The target is a CobE/GbiG C-terminal domain-containing protein from Rhodococcus, or possibly one domain of it.

Target sequence: MTDRVVAGVGASSNAPIDGIVDAILAVVGADRTLVSVATIDTKADVLAPVAAALGVSSTSWTAEQLNRVSVPNPSARVRRETGTASVAEAAATLGSGGGRVVTPKTNIGAVSIALACAVD

Starting minibinder sequence: MTKEFLEAIVRLSKRLIKTGALTPQVIQITRNNAGNAGKIIRDFREELSEEDIEKLREVKRLLKHAEKLSKEETKKALEDFVEVLEKLINQ

Modelled complex:
């Protein structure tokens, strides 16, 4: 049995589709199953082709929705830019159905990724 | 399908070929490419030779069950896929 995880994507700074895919795969690793990806609503158009390349669904969330979620690693800079303290961790949590963050925000190049366990 | 998406799929497939690792996510991406192969046949039939259409049909058939393929079978199918996509992108 492998953990089923949702990848929350925060910063992506002009990364191409395959670059974001590679970052997600690196963070998910060999021992987990990626079930979906999630981000803030202003990045839905960026994440849609990434999800399509991965063969998973995507979700997007407003800054208000993300702000309601307590995250392990809040950022003042991200709060100023988005209205929520962590896009990656909060989106992973919401996309997972409220699951626990199992991989805190990790930066692969310009891409920020967090993982949360999918809730059954 | 956009040219940007096709180029991304080519780059991803080349990296998967190079690494050879068959993690669950790699198997999922590979299986997902069976669907992409089918869409490419439907959307680009007039741009594809009959030989390339048959190659994509075989790619689709194999990748639909990617979890059953050896590393060597996966590599060959992805190489064939990349070959056709690069021709299409460069038209």
């Amino acid at each position: 049995m492998t953990d089923r995880v949702v990848a929350g994507v925060g910063a992506s700074s002009n990364a191409p589709i395959d670059g974001i895919v590679d970052a997600i795969l690196a963070v998910v690793g060999a021992d987990r199953t990626l079930v979906s990806v999630a981000t803030i609503d202003t990045k839905a158009d960026v994440l849609a082709p990434v999800a399509a390349a991965l063969g998973v669904s995507s979700t997007s969330w407003t800054a208000e929705q993300l702000n309601r979620v307590s995250v392990p690693n809040p950022s003042a800079r991200v709060r100023r830019e988005t209205g929520t303290a962590s896009v990656a961790e909060a989106a992973a949590t919401l996309g997972s159905g409220g699951g626990r963050v199992v991989t805190p925000k990790t930066n692969i190049g310009a891409v920020s990724i967090a993982l949360a366990c999918a809730v059954d | 399908m956009t040219k940007e998406f096709l180029e991304a799929i080519v780059r991803l497939s080349k990296r998967l070929i190079k690494t050879g690792a068959l993690t669950p996510q790699v198997i999922q991406i590979t299986r997902n490419n069976a669907g992409n192969a089918g869409k490419i046949i439907r959307d680009f039939r007039e741009e594809l030779s009959e030989e390339d259409i048959e190659k994509l049909r075989e790619v689709k058939r194999l990748l639909k069950h990617a979890e059953k393929l050896s590393k060597e079978e996966t590599k060959k199918a992805l190489e064939d896929f990349v070959e056709v996509l690069e021709k299409l992108i460069n038209q």

Every structure and outcome here comes from computation, not from measurement.

## Variant 1: position 11

Mutating R to S at position 11 of the binder is predicted to diminish binding sharply. R11, on the binder's first helix, lies against the target's D18 and forms a salt bridge with it. Serine is short and uncharged, and the variant cannot be placed reliably on the target. The lost charge pair is a likely cause. The starting design remains the running best.

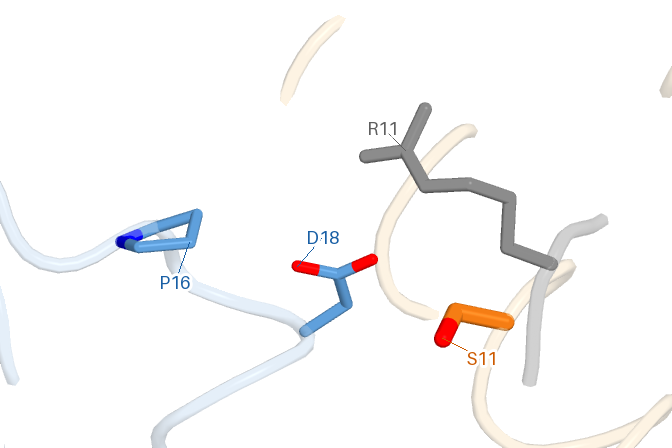
R to S at position 11 beside the target's P16 and D18, with the old side chain gray, the new one orange and target residues blue. These views use one predicted model apiece and draw its polar contacts as dashes; only those that persist from model to model count as bonds in the text.

## Variant 2: position 83

E to D at position 83 is predicted to be harmless, leaving affinity about the same. The position is on the binder's fourth helix, where neither residue makes lasting contact with the target. Shortening the side chain while keeping its charge seems to matter little here, and the mutation is not carried forward.

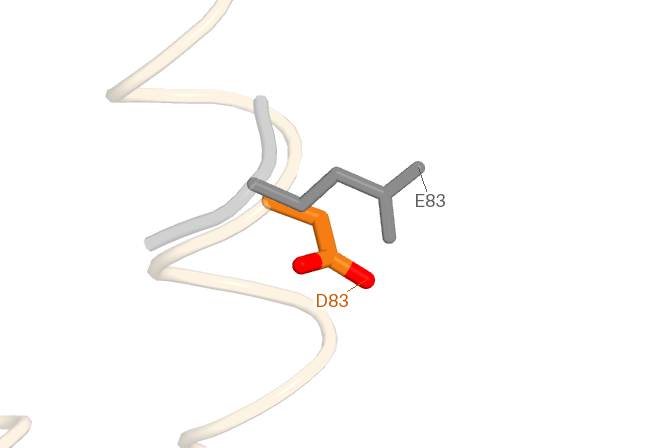
E to D at position 83, with no target residue near enough to draw.

## Variant 3: position 4

With E to K at position 4, predicted affinity is far lower. E4 sits near the start of the first helix and rests against the target's I17. With lysine there, no dependable binding arrangement emerges. Since I17 is uncharged, that contact does not readily explain why reversing the charge costs so much.

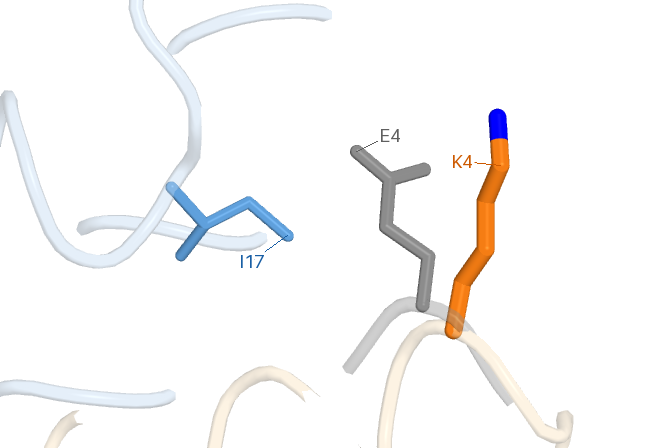
E to K at position 4 near the target's I17, with the variant overlaid on the earlier design's pose.

## Variant 4: position 5

F to L at position 5 is expected to reduce affinity greatly. The binder's F5 lies over A52 and A53 on a target helix, and the leucine variant has no reliable modelled position on the target. Both side chains are hydrophobic, but a branched chain may be a poor substitute for a flat ring against these small alanines.

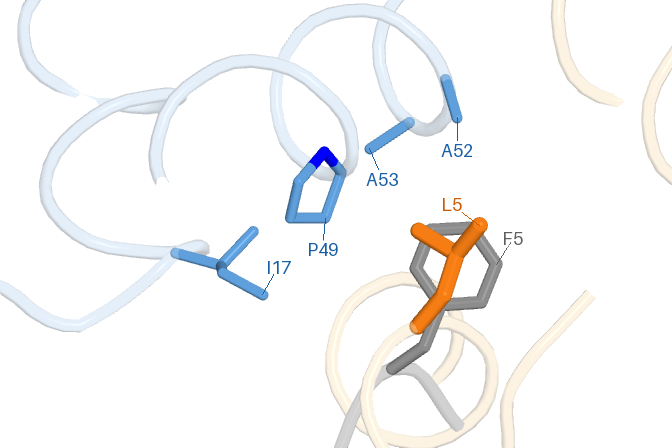
F to L at position 5, with the target's I17, P49, A52 and A53.

## Variant 5: position 4

Changing E to R at position 4 is predicted to be very damaging. Arginine replaces the glutamate that touches the target's I17, and the complex again becomes uncertain. The similar result with lysine points to positive charge as the problem. Acidic residues generally stabilize the N-terminal end of a helix and basic ones do not, which may contribute.

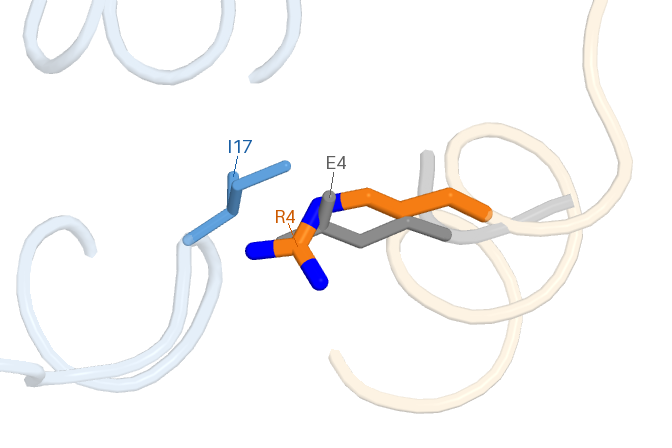
E to R at position 4 beside the target's I17, with the variant superimposed on the earlier design's pose.

## Variant 6: position 15

Predicted affinity falls steeply with R to H at position 15. One helical turn beyond R11, the binder's R15 lies against the target's D18 and D22 and forms salt bridges with both. Histidine is shorter and mostly neutral at physiological pH, so it probably cannot serve this acidic patch. No convincing complex is found for the variant.

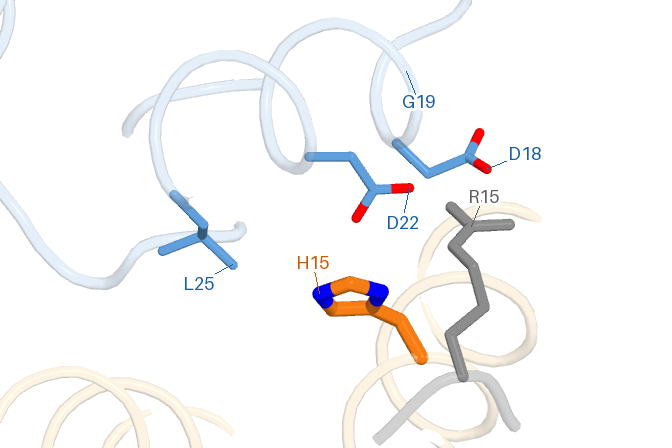
R to H at position 15 with the target's D18, G19, D22 and L25, the variant overlaid on the earlier design's pose.

## Variant 7: position 81

F to Y at position 81 is predicted to be harmful. Neither ring, on the fourth helix, keeps contact with the target, yet the interface changes. The binder's T23 leaves the target's A30, and its Q28 loses a hydrogen bond to the backbone of target G55, although its N32 gains one to the backbone of target A53. The added hydroxyl may disturb the binder's own packing, but the contacts do not establish this.

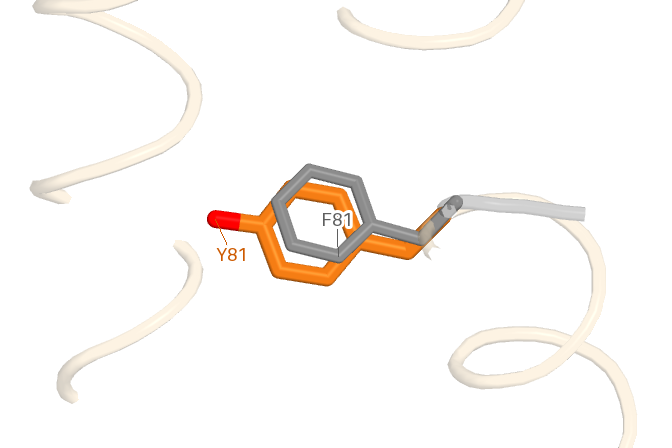
F to Y at position 81, where no target residue is close enough to show.

## Variant 8: position 25

Q to I at position 25 is predicted to boost binding. On the binder's second helix, Q25 touches the target's L25 and V28 and hydrogen-bonds to the backbone of its R32. Isoleucine gives up that bond, keeps the hydrophobic contacts and also reaches the target's L34. A nonpolar side chain plausibly suits this cluster of leucine and valine better than an amide does.

Nearby, the binder's Q28 moves its hydrogen bond from the backbone of target G55 to that of L54, and the binder's N32 gains one to the backbone of A53. This variant becomes the running best, and I25 is carried forward.

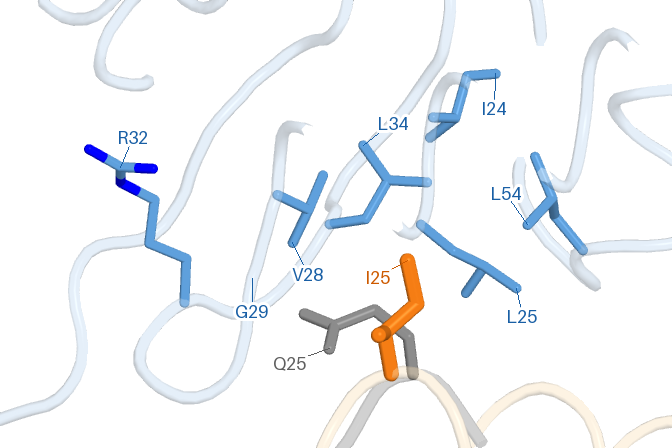
Q to I at position 25, with the target's I24, L25, V28, G29, R32, L34 and L54.

## Variant 9: position 5

On the new running best, F to L at position 5 is predicted to diminish binding. F5 here covers the target's P49, A52 and A53, whereas leucine misses P49. Along the same binder helix, A8 loses the target's I17, I9 loses A53, and R15 no longer lies against D18. A new contact between binder P24 and target T2 apparently does not compensate. Leucine seems to loosen the seating of the first helix.

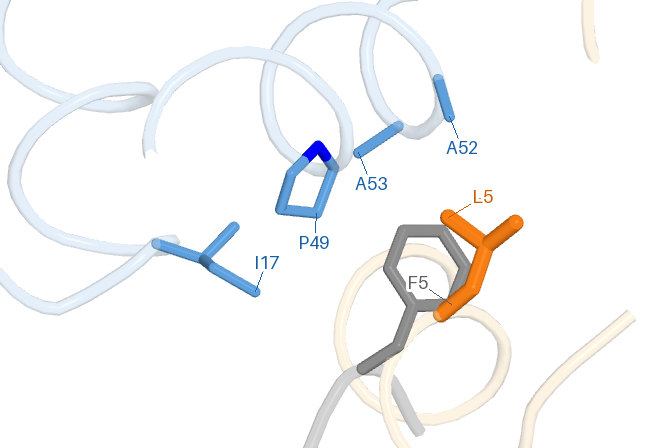
F to L at position 5 next to the target's I17, P49, A52 and A53.

## Variant 10: position 11

R to S at position 11, now alongside I25, is predicted to be strongly harmful. Serine hydrogen-bonds to the target's D18, but the salt bridge and the long side chain's packing are gone. The binder's E4 and A8 pick up the target's P49, and its F5 trades A53 for A48. Its A8 also loses I17, and its I9 loses A53. A neutral hydrogen bond appears to be an inadequate replacement for the charge pair.

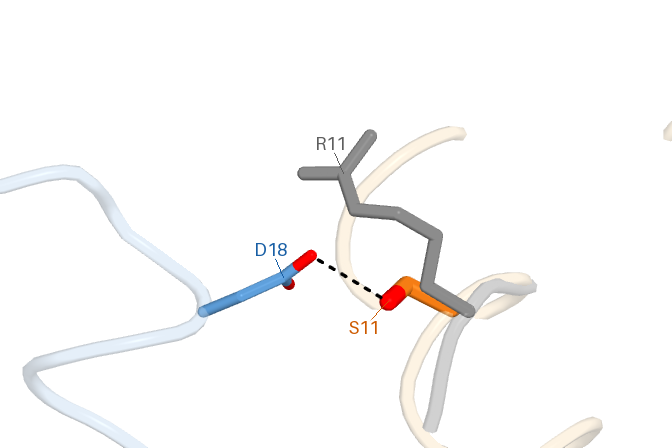
R to S at position 11 beside the target's D18, with the old binder overlaid on the new pose.

## Variant 11: position 4

Predicted affinity is lower when E to K at position 4 is made on the running best. Unlike the glutamate, which touches the target's I17, lysine finds no consistent partner. Farther along the helix, the binder's R15 loses its packing and salt bridge with the target's D18. As with the earlier basic substitutions here, the positive charge may unsettle the helix or its placement.

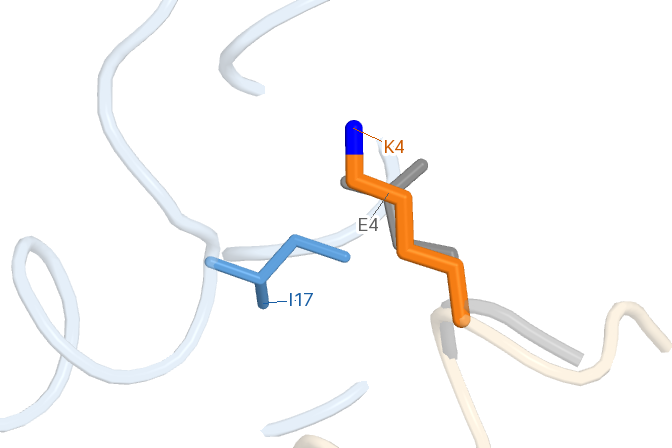
E to K at position 4, with the target's I17.

## Variant 12: position 5

F to W at position 5 is expected to reduce affinity severely. Tryptophan replaces the ring that lies across the target's P49, A52 and A53, and the variant cannot be positioned with any certainty. Its larger ring system may be too bulky for this spot against the target helix, so more hydrophobic surface need not help.

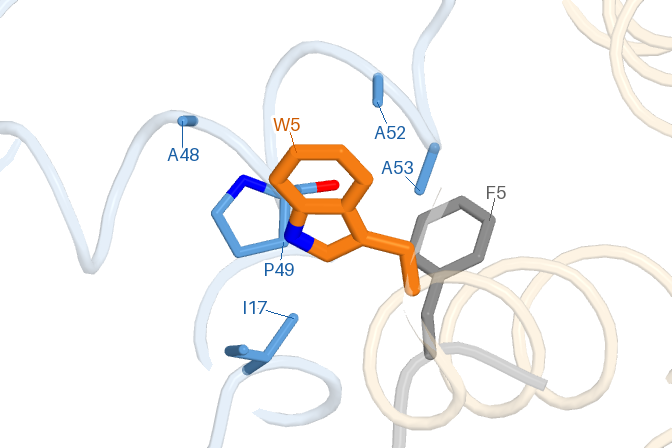
F to W at position 5, with the target's I17, A48, P49, A52 and A53.

## Variant 13: position 25

The mutation I to R at position 25 is predicted to be highly damaging. The binder's I25 nestles against the target's L25, V28 and L34, and with arginine no reliable complex is modelled. Neutral glutamine was accommodated here, so the likely difficulty is burying a long, charged side chain among hydrophobic residues.

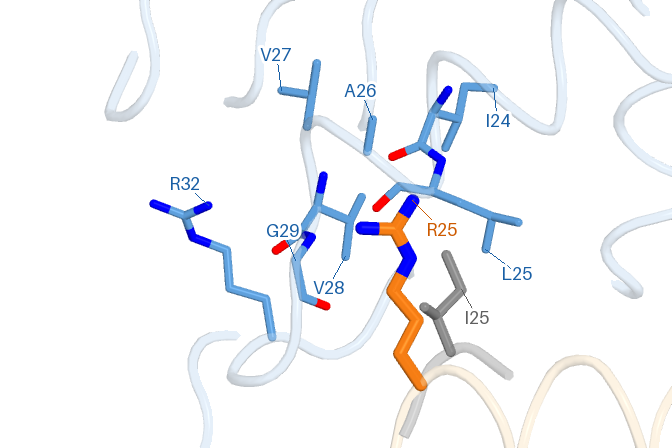
I to R at position 25 with the target's I24, L25, A26, V27, V28, G29 and R32, the variant superimposed on the earlier design's pose.

## Variant 14: position 12

For L to Q at position 12, predicted affinity is much lower. The binder's L12 sits between R11 and R15 on the first helix and contacts the target's D18 and V21. The glutamine variant has no well-defined placement. An amide is costly to remove from water, and the target's valine side chain offers it no hydrogen bond, which probably accounts for the loss.

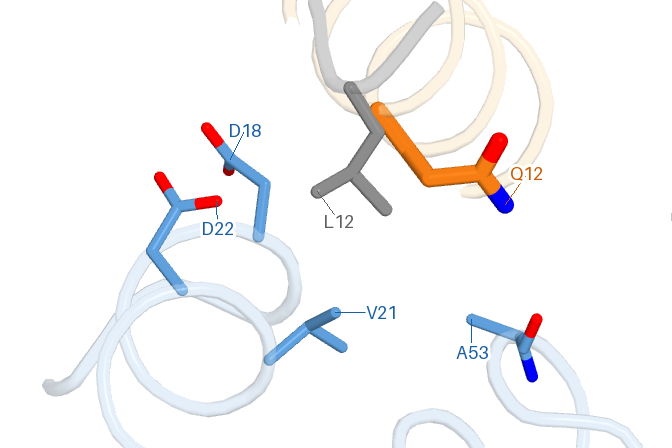
L to Q at position 12 with the target's D18, V21, D22 and A53, the variant overlaid on the earlier design's pose.

## Variant 15: position 5

F to D at position 5 is expected to enhance affinity. Where phenylalanine covers the target's P49, A52 and A53, aspartate touches only A52, and the binder shifts on the target. Its E4 and A8 gain the target's P49, its A8 leaves I17, its I9 moves from A53 to A52, and its R15 stops lying against D18.

The aspartate's own contact does not explain the gain. A small side chain may let the helix settle differently, in a way that leucine and tryptophan do not, and a negative charge may also stabilize the helix's N-terminal end. This variant becomes the running best, carrying both D5 and I25.

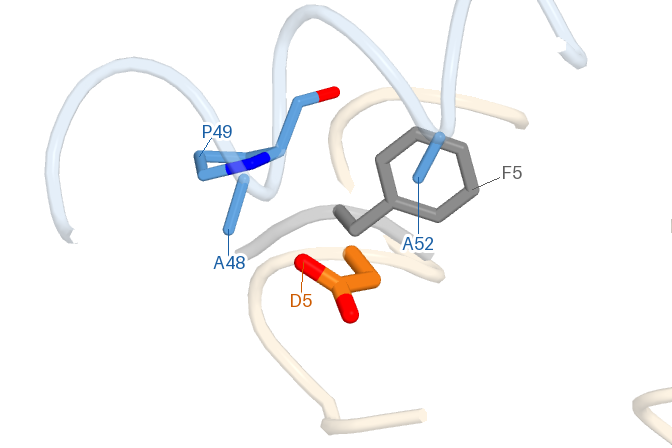
F to D at position 5 with the target's A48, P49 and A52, the old binder overlaid on the new pose.

## Variant 16: position 8

A to L at position 8 is predicted to diminish binding substantially. The binder's A8 touches the target's P49, while leucine reaches I17 and A53 as well. The binder shifts, however, so that its E4 loses I17 and P49 and its D5 loses A52. It gains contacts elsewhere, with T23 on target A30, P24 on target T2 and N32 bonding to the backbone of target A52. The bulkier side chain probably wedges the start of the helix away from the target, outweighing those gains.

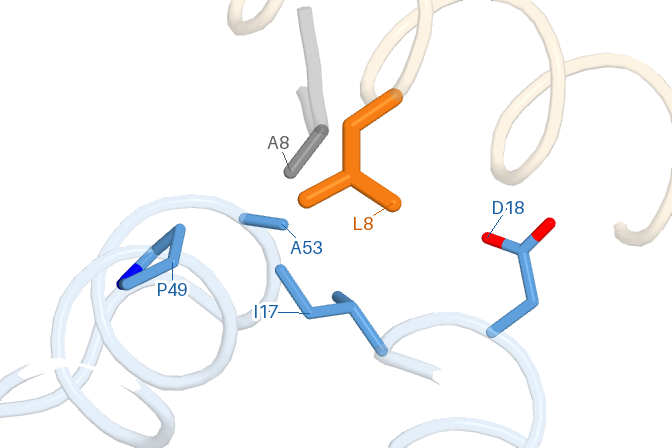
A to L at position 8, with the target's I17, D18, P49 and A53.

## Variant 17: position 36

N to S at position 36 is predicted to be very harmful. In the running best, N36 on the binder's second helix hydrogen-bonds to the backbone of the target's A52. Serine only grazes the target's A52 and G55. It is polar too, but seems too short to make that bond. The running best is unchanged.

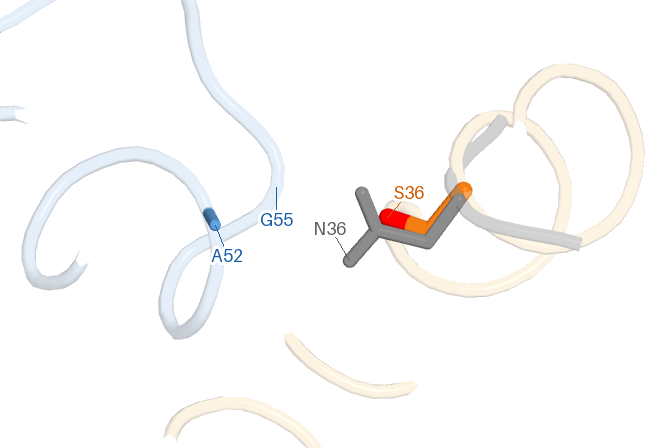
N to S at position 36, with the target's A52 and G55.

## The resulting design

The best design overall is variant 15, which combines Q to I at position 25 with F to D at position 5. Its predicted affinity is far higher than that of the starting design, and its interface is modelled with confidence.

Final sequence: MTKEDLEAIVRLSKRLIKTGALTPIVIQITRNNAGNAGKIIRDFREELSEEDIEKLREVKRLLKHAEKLSKEETKKALEDFVEVLEKLINQ

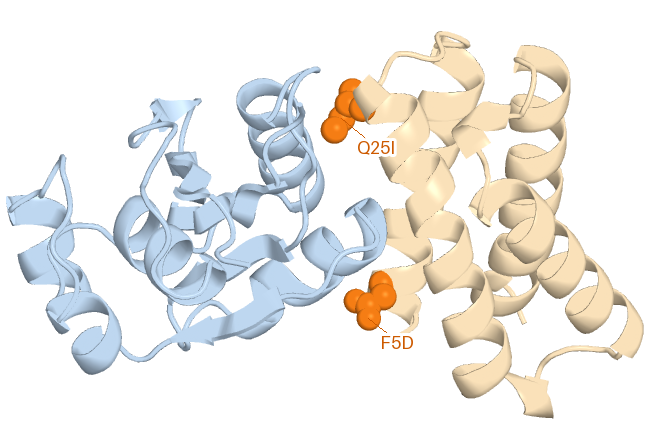
The whole final complex, with the target pale blue, the binder pale orange and the side chains that differ from the start as orange spheres.

## What the target asks of a binder

The predictions favor a binder whose first helix matches the target's acidic patch with long, positive side chains. In the final model, R11 pairs with the target's D18 and R15 with its D22. Between them, position 12 is best left hydrophobic, with leucine against the target's V21 and A53.

At the start of that helix, the predictions favor acidic or small residues. The binder's E4 meets the target's I17 and P49, its D5 meets A52 beside I9, and its A8 sits close against P49.

On the second helix, they favor hydrophobic side chains near the target's L25, supplied by the binder's I25 and I29, and amides that reach the target's backbone. The binder's Q28 bonds to target R32 and L34, its N32 to L54, and its N36 to A52. Of these amides only N36 is tested by mutation, and I29 is also untested.

The predictions argue against positive charge at binder positions 4 and 25, leucine or tryptophan at 5, added bulk at 8, a polar residue at 12, and shorter replacements at 11, 15 and 36. Even away from the interface, a change as small as F to Y at position 81 can lower predicted affinity.